Biochemist: Which surface of the target does this nanobody cover? The target is a plasmid stabilization protein from Actinomycetes.

Target sequence: MSDWTWEYLPDAENVVGGLDPQIKHDVERLAQRLADAAAVKYLGDPPIHESGVSRLLDHAEGRLIVWYQEHRRLTTVLIIRVQHWPESDAP

Starting nanobody: QVQLQESGGGSVQAGGSLKLSCAASGRTSSISTMGWFRQAPGQDREFVATIDWDGLTSYADSVKGRFTISRDNAKNTGYLQMNSLKPEDTAVYYCAAEESSLGFGSYSFAYWGQGTQVTVSS

Structure prediction before any mutation:
Amino acid sequence: MSDWTWEYLPDAENVVGGLDPQIKHDVERLAQRLADAAAVKYLGDPPIHESGVSRLLDHAEGRLIVWYQEHRRLTTVLIIRVQHWPESDAP
Amino acid sequence: QVQLQESGGGSVQAGGSLKLSCAASGRTSSISTMGWFRQAPGQDREFVATIDWDGLTSYADSVKGRFTISRDNAKNTGYLQMNSLKPEDTAVYYCAAEESSLGFGSYSFAYWGQGTQVTVSS
């Protein structure tokens, strides 16, 4: 079980508002995988004096690019921006 | 509306370099992100690189370290410098652009060019 969670920043309306429900679902699945990956990445790290917020990161997969930060003190992936493109119409 | 036109494609031997250009015209003040995508015969369209207005970039893992995206906002032109080309890079390369005028927190690539062929021979 991952100790990490994810959230939209500032909120879902601002980040994925207006996206097709299927695309929003795909974003949320990816967000969970990013949180799980962060849990592994920081496994066993000692308590530290850092602020705990990473630089802006990106992950491209399929037809999505997700921009995010890893907040180590909150153990939370913050989803900030989503870009997507549809598959082109078949001929 | 925005029109995009790619140029700079061609044939090159493996290990070579090409620089693609994407000139935007029309209502270009609405463009926030420019991107490059590619499609080889029989394959799905693949993300290559994007660059936003402030110069923040994203790259597909397959091209990191070899390709560099840039843009000249004054000329409404994006560029893709492709180095250390491999036969696997052979594809039609498409320029795409996102519109910033939608007013909400998500964007999609709405504008696409016609494509330019890049062929890398061994």
């Amino acid at each position: 079980m991952s100790d990490w969670t994810w959230e939209y920043l500032p909120d879902a309306e601002n980040v994925v508002g207006g996206l097709d429900p299927q695309i929003k679902h795909d974003v949320e699945r990816l967000a969970q995988r990013l949180a799980d990956a962060a849990a592994v990445k920081y496994l066993g790290d000692p308590p530290i004096h850092e602020s705990g917020v990473s630089r802006l990161l990106d992950h491209a997969e399929g037809r999505l690019i997700v921009w995010y930060q890893e907040h180590r003190r909150l153990t939370t992936v913050l989803i900030i921006r989503v870009q997507h493109w549809p598959e082109s119409d078949a001929p | 509306q925005v029109q995009l036109q790619e140029s700079g494609g061609g044939s090159v031997q493996a290990g070579g370099s090409l620089k693609l250009s994407c000139a935007a015209s029309g209502r270009t003040s609405s463009i926030s992100t420019m991107g490059w995508f590619r499609q080889a015969p029989g394959q799905d369209r693949e993300f290559v690189a994007t660059i936003d207005w402030d110069g923040l970039t994203s790259y597909a893992d397959s091209v990191k370290g070899r390709f560099t995206i840039s843009r000249d906002n004054a000329k409404n032109t994006g560029y893709l410098q492709m180095n250390s080309l491999k036969p696997e890079d052979t594809a039609v390369y498409y320029c795409a652009a996102e519109e910033s005028s939608l007013g909400f927190g998500s964007y999609s690539f709405a504008y696409w060019g016609q494509g330019t062929q890049v062929t890398v021979s061994s």

Structural biologist: It covers a patch of strands, including Asp58, Ile65, Trp67 and Arg81 to His84, plus the loop at Trp85 and the region from Asn14 to Leu19. Numbering is sequential along each chain, with no antibody scheme. However plausible, all structures and binding effects here are computed, not measured.

Biochemist: The starting nanobody is our baseline. Its CDR3 Tyr107 only grazes the target from Arg81 to His84. Imagine editing Tyr107 to Gly: how does affinity compare?

Structural biologist: Predicted affinity is higher, and this becomes the baseline. Gly107 forms backbone hydrogen bonds with the target's Val82 and His84, and binder Ser106 gains one to the target's Val15 backbone. Losing the ring probably lets the loop settle against the strand.

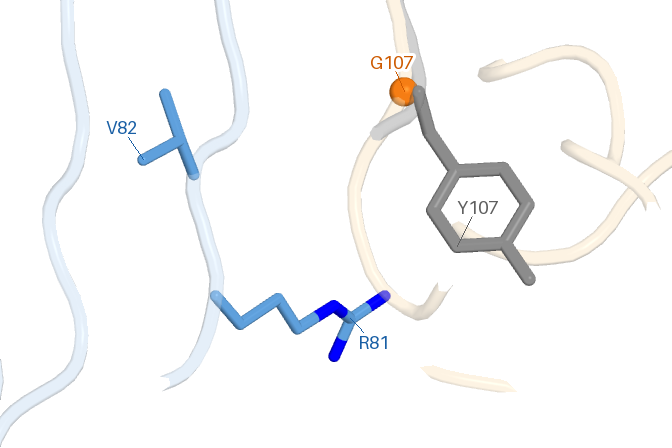
Tyr107 to Gly near target Arg81 and Val82, with the old side chain gray, the new orange and the target blue. The close-ups each come from a single predicted structure, whose polar contacts are dashed; only those that persist from model to model count as bonds in the text.

Biochemist: CDR3's Ser106 hydrogen-bonds to the backbone of target Val15 and Val82. Does Ser106 to Glu gain or lose affinity?

Structural biologist: Neither, as modelled, so the baseline stays. The pose shifts, leaving Glu106 just brushing target Pro86. Binder Gly107 loses its backbone bonds, but binder Ser108 gains one with target His84, perhaps compensating.

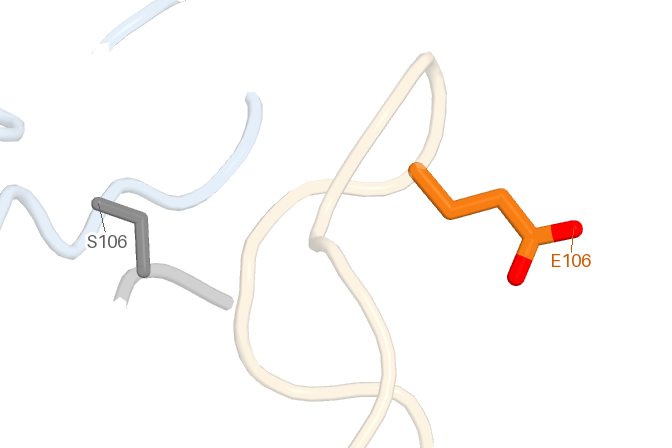
Ser106 to Glu, with the old binder laid onto the new pose and no target residue close enough to draw.

Biochemist: CDR2's Ser58 hydrogen-bonds to target Asp58 and rests on Trp67. Ser58 to Gly: keep or toss?

Structural biologist: Predicted binding is unaffected, so we stay with serine. Glycine makes little contact and the pose shifts. Binder Glu98 loses its salt bridge to target Arg81, while new CDR2 contacts with Trp67 and Arg81 may offset that.

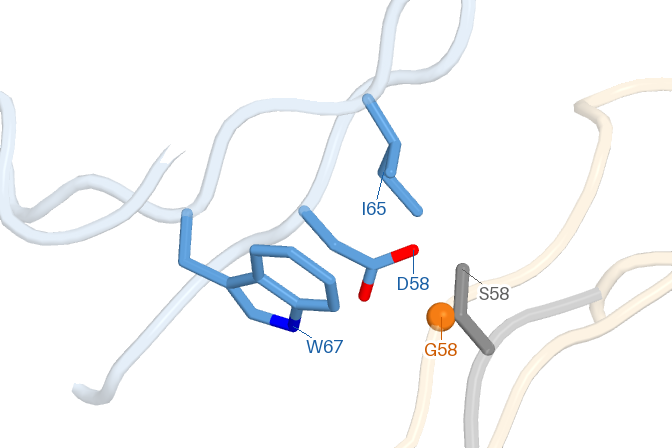
Ser58 to Gly beside target Asp58, Ile65 and Trp67.

Biochemist: Phe104 in CDR3 lies against target Asn14. What would you expect from Phe104 to Leu?

Structural biologist: Expect roughly unchanged binding, so it isn't adopted. Leucine only skims target Glu13, Asn14 and Gly18, suggesting the ring contributes little.

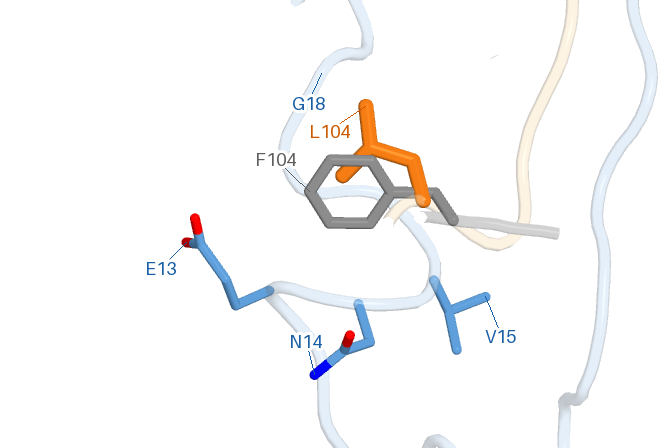
Phe104 to Leu near target Glu13, Asn14 and Gly18.

Biochemist: The binder's Leu56, in CDR2, packs against target Trp67. Where does Leu56 to His land?

Structural biologist: Below the baseline in predicted binding. Histidine still meets Trp67, but binder Ser106 loses its bond to target Val15. A flat, polar ring may fit the indole less well than leucine does.

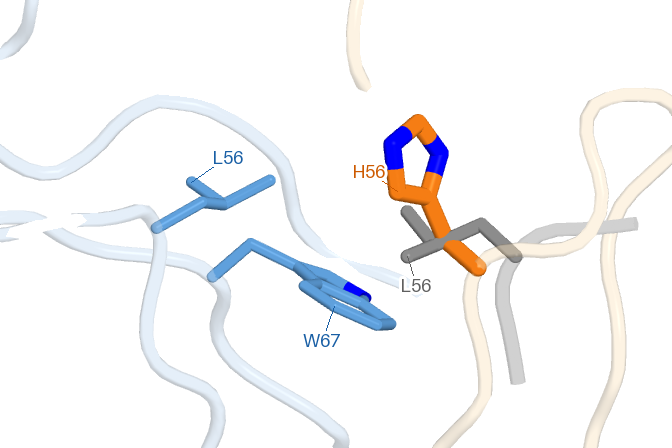
Binder Leu56 to His beside the target's Leu56 and Trp67.

Biochemist: CDR1's Thr33 hydrogen-bonds to target Arg81 and Gln83. With Thr33 to Ser, how does affinity compare?

Structural biologist: It is predicted to be higher, giving a new baseline. Serine keeps those bonds, and binder Glu98 now packs against Gln83. Removing the methyl plausibly eases crowding while preserving the hydroxyl.

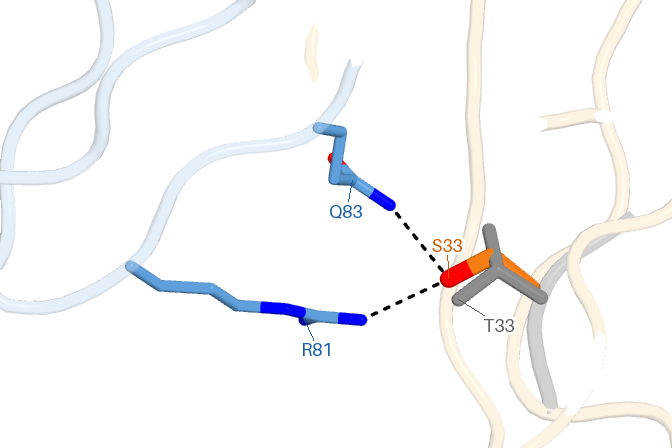
Thr33 to Ser beside target Arg81 and Gln83.

Biochemist: Binder Ser58 meets target Asp58 and Trp67, while CDR3's Phe109 packs against Gln83 and Trp85 and pairs backbones with His84. Do Ser58 to Tyr and Phe109 to Ile together gain or lose affinity?

Structural biologist: The prediction is a large loss, with no reliable pose. Tyrosine may crowd its site, or isoleucine may poorly replace the ring, but neither edit can be singled out.

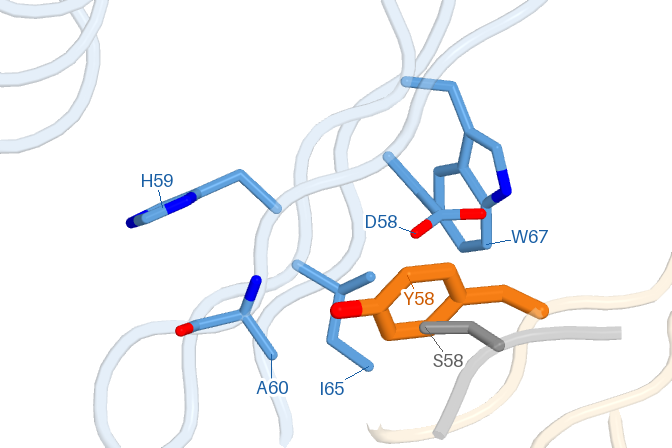
Ser58 to Tyr near target Asp58, Ile65 and Trp67.

Biochemist: Binder Gly107 pairs with the backbone of target Val82 and His84. Gly107 to Tyr: keep or toss?

Structural biologist: Toss; predicted binding is far worse. The restored tyrosine leans on target Arg81 and still bonds to His84, but the Val82 pairing disappears. Again, the ring seems to obstruct a close approach.

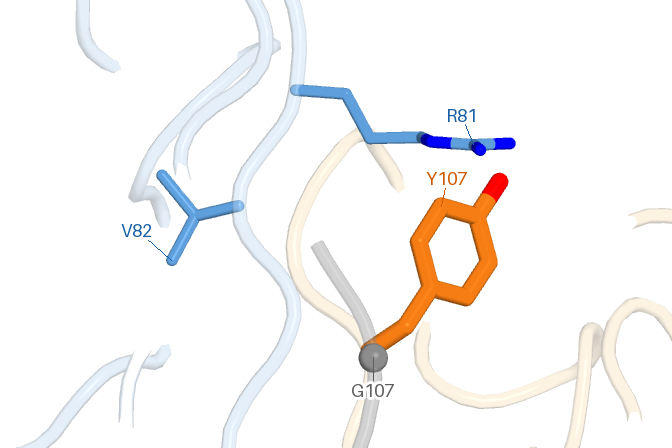
Gly107 to Tyr near target Arg81 and Val82.

Biochemist: CDR3's Ser108 rests against target His84. What would you expect from Ser108 to Tyr?

Structural biologist: Expect about the same binding; the baseline holds. Tyrosine spreads across target His84, Trp85 and Pro86, and binder Ser106 gains a bond to His84, while binder Ser33 loses its bond to Arg81. There appears to be room for bulk, but no reward.

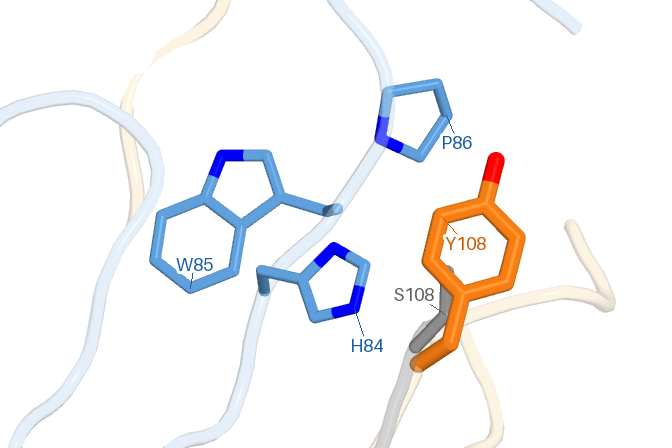
Ser108 to Tyr against target His84, Trp85 and Pro86.

Biochemist: Binder Ser33 hydrogen-bonds to target Arg81 and Gln83. Where does Ser33 to Lys land?

Structural biologist: Far below the baseline in the predictions, and no credible pose emerges. A long, positive side chain probably suits neither the space nor the neighboring arginine.

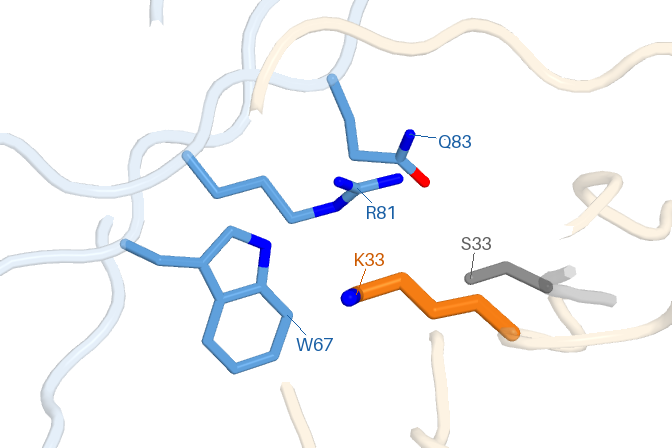
Ser33 to Lys near target Trp67, Arg81 and Gln83.

Biochemist: Binder Leu56 sits on target Trp67. Imagine Leu56 to Phe: how does affinity compare?

Structural biologist: Computed affinity is lower. Phenylalanine leaves Trp67 for the target's own Leu56. Since histidine also falls short, ring shape may matter more here than polarity.

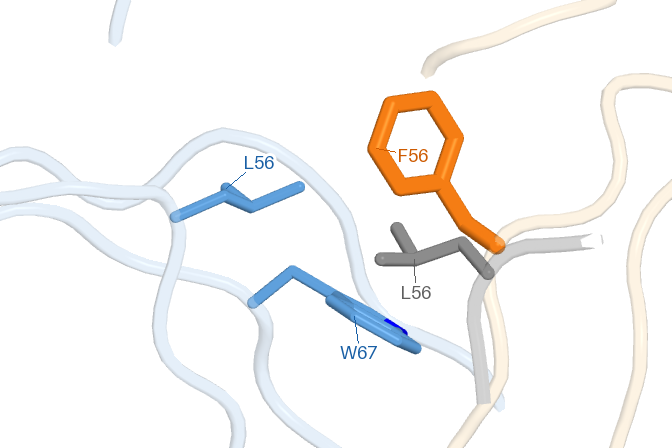
Binder Leu56 to Phe near the target's Leu56 and Trp67.

Biochemist: In this baseline, binder Ser106 packs against target Leu19 and Val82. Does Ser106 to Ile gain or lose affinity?

Structural biologist: It is predicted to lose. Isoleucine touches target Val15, Val16, Gly17 and Leu19, but no longer Val82. Its branched bulk may hold the loop off the strand.

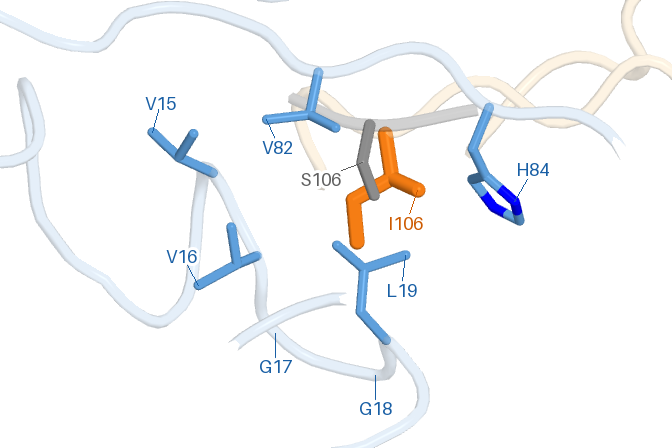
Ser106 to Ile among target Val15, Val16, Leu19 and Val82.

Biochemist: Binder Ser108 contacts target His84. Ser108 to Gly: keep or toss?

Structural biologist: Either, as predicted binding is unaffected; serine stays. The backbones of binder Gly108 and Ser106 bond to His84, while Gly107 loses its pairing. The loop apparently trades one arrangement for another.

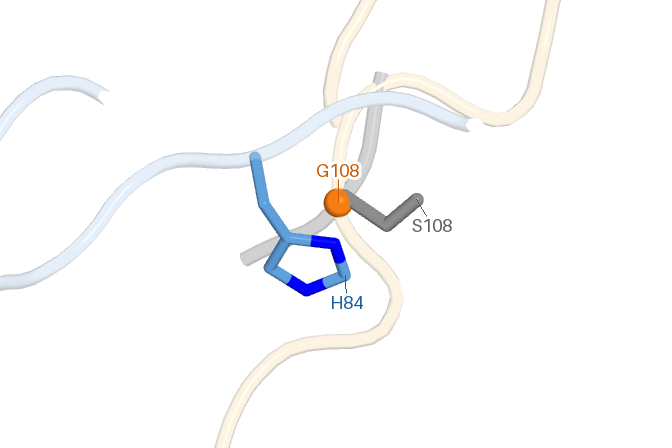
Ser108 to Gly beside target His84.

Biochemist: CDR2's Thr50 makes only faint contact with target Ile65 and Gln83. What would you expect from Thr50 to His?

Structural biologist: Expect much weaker binding, with no trustworthy pose. Faint contact need not mean spare room, and the ring probably doesn't fit.

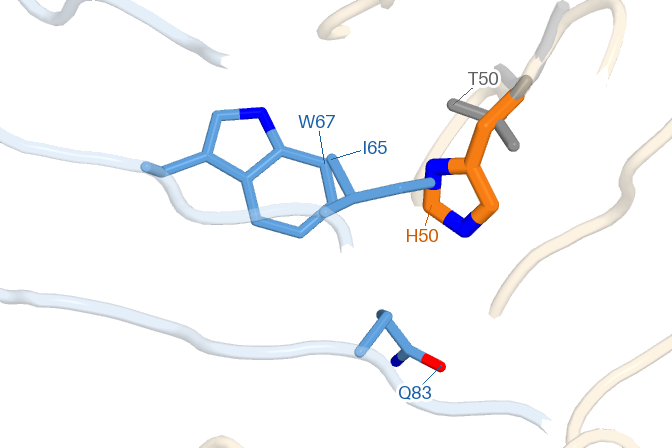
Thr50 to His near target Ile65, Trp67 and Gln83.

Biochemist: From that same lightly touching threonine, where does Thr50 to Met land?

Structural biologist: Far below the baseline, as computed. Methionine reaches target Ile65 and Trp67, but binder Ser33 loses its bond to Gln83. Extra bulk here likely disturbs the neighboring polar contacts.

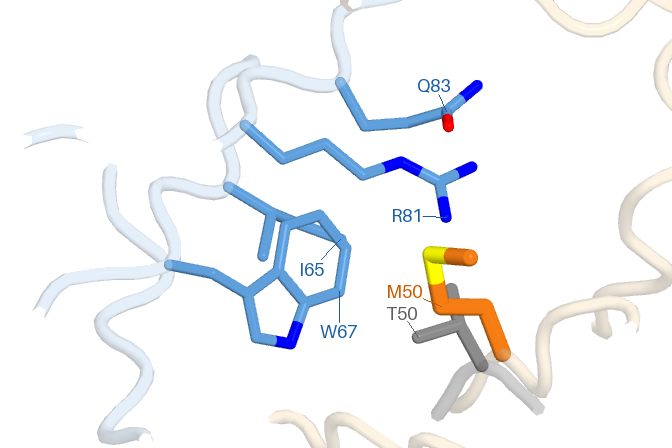
Thr50 to Met among target Ile65, Trp67, Arg81 and Gln83.

Biochemist: Back to binder Ser108, against target His84. How does affinity compare after Ser108 to Thr?

Structural biologist: Predicted affinity is comparable, and the baseline stands. Threonine keeps the packing and adds a hydrogen bond to His84, without evident benefit.

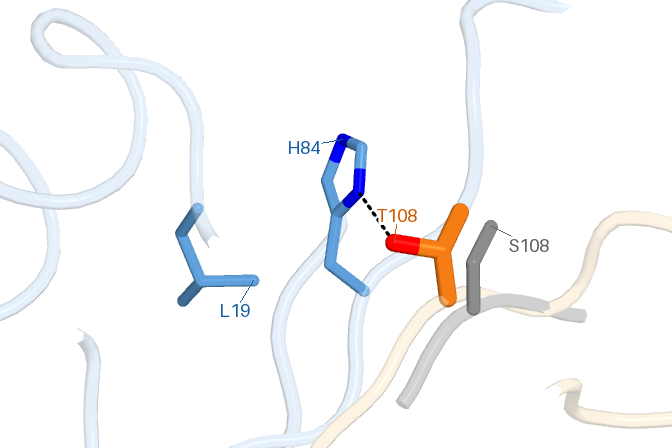
Ser108 to Thr near target Leu19 and His84.

Biochemist: Binder Ser106 nestles against target Leu19 and Val82. Does Ser106 to Val gain or lose affinity?

Structural biologist: It loses in the predictions. Valine contacts target Val16 and Leu19 but, like isoleucine, gives up Val82. Since glutamate is tolerated in a shifted pose, the trouble may be nonpolar branching rather than size alone.

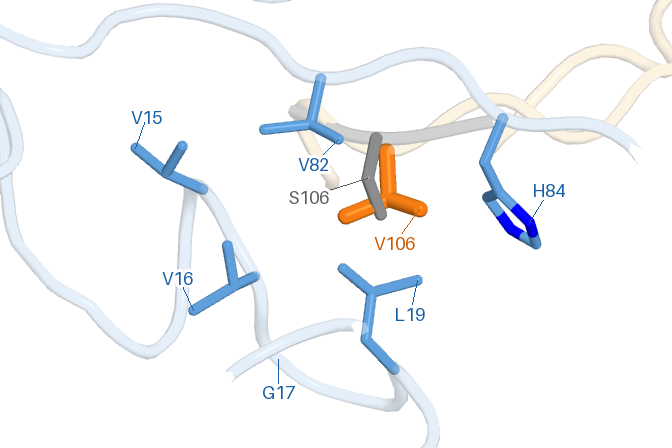
Ser106 to Val among target Val16, Leu19 and Val82.

Biochemist: Binder Ser58 bonds to target Asp58 and touches Trp67, and binder Ser108 touches His84. Ser58 to Ala with Ser108 to Glu: keep or toss?

Structural biologist: Keep; predicted binding improves, making this the baseline. Alanine packs against Asp58 and Trp67 without the hydrogen bond, and glutamate packs against His84. These contacts don't explain the gain, and neither edit can take the credit alone.

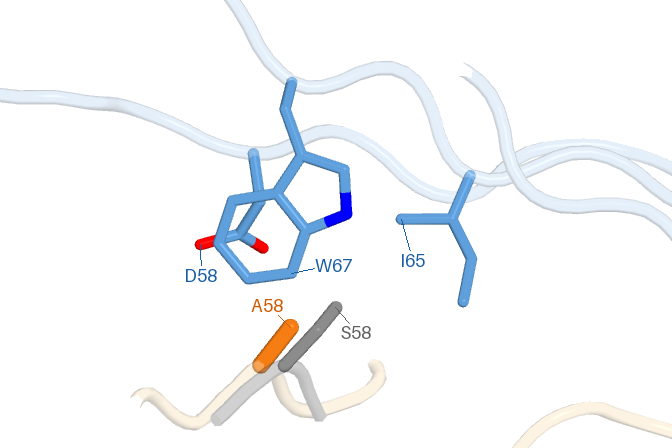
Ser58 to Ala beside target Asp58, Ile65 and Trp67.

Biochemist: Binder Phe109 lies on target Gln83 and Trp85 and pairs backbones with His84. What would you expect from Phe109 to Trp?

Structural biologist: Expect much weaker binding. Tryptophan keeps the packing but loses the His84 pairing. Binder Gly107 also loses its bond to target Val82, and Ser106 leaves Leu19 and Val82. The larger ring probably pries CDR3 away.

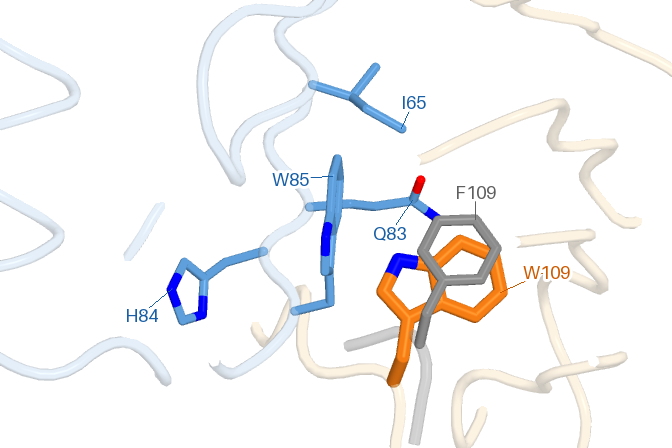
Phe109 to Trp among target Ile65, Gln83, His84 and Trp85.

Biochemist: Which design is best overall?

Structural biologist: The one carrying Thr33 to Ser, Ser58 to Ala, Tyr107 to Gly and Ser108 to Glu. It is predicted to bind far better than the start, with a confidently modelled interface.

Final nanobody: QVQLQESGGGSVQAGGSLKLSCAASGRTSSISSMGWFRQAPGQDREFVATIDWDGLTAYADSVKGRFTISRDNAKNTGYLQMNSLKPEDTAVYYCAAEESSLGFGSGEFAYWGQGTQVTVSS

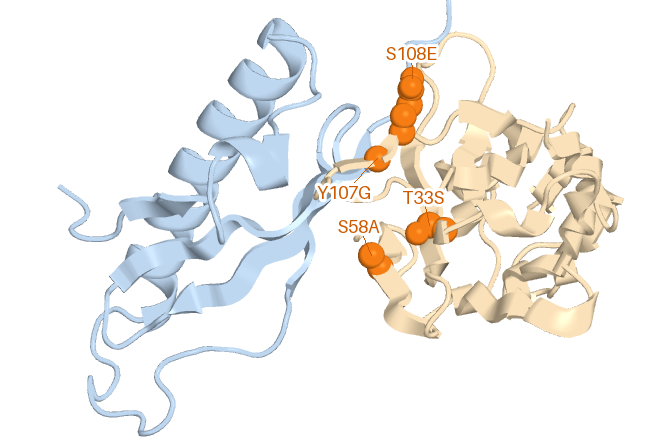
The final complex, with the target pale blue, the binder pale orange and side chains that differ from the start as orange spheres.

Biochemist: So what does this target want from a binder?

Structural biologist: The predictions favor a CDR3 that pairs backbones with target Val82 and His84, with glycine at binder position 107, serine at 106 and phenylalanine at 109. Target Trp85 is met by that phenylalanine and by framework Phe37, Phe47 and Trp112, though the framework goes unedited. Around target Arg81 and Gln83, they favor a small hydroxyl at binder position 33, alongside Glu98 and its salt bridge to Arg81. Near target Trp67, the binder does best with leucine at 56, a small residue at 58 and threonine at 50.

Binder positions 104 and 108 look tolerant, and Glu108 is favored only as tried, together with Ala58. The predictions argue against lysine at 33, bulk at 50, rings at 56, branched hydrophobes at 106, tyrosine at 107 and tryptophan at 109.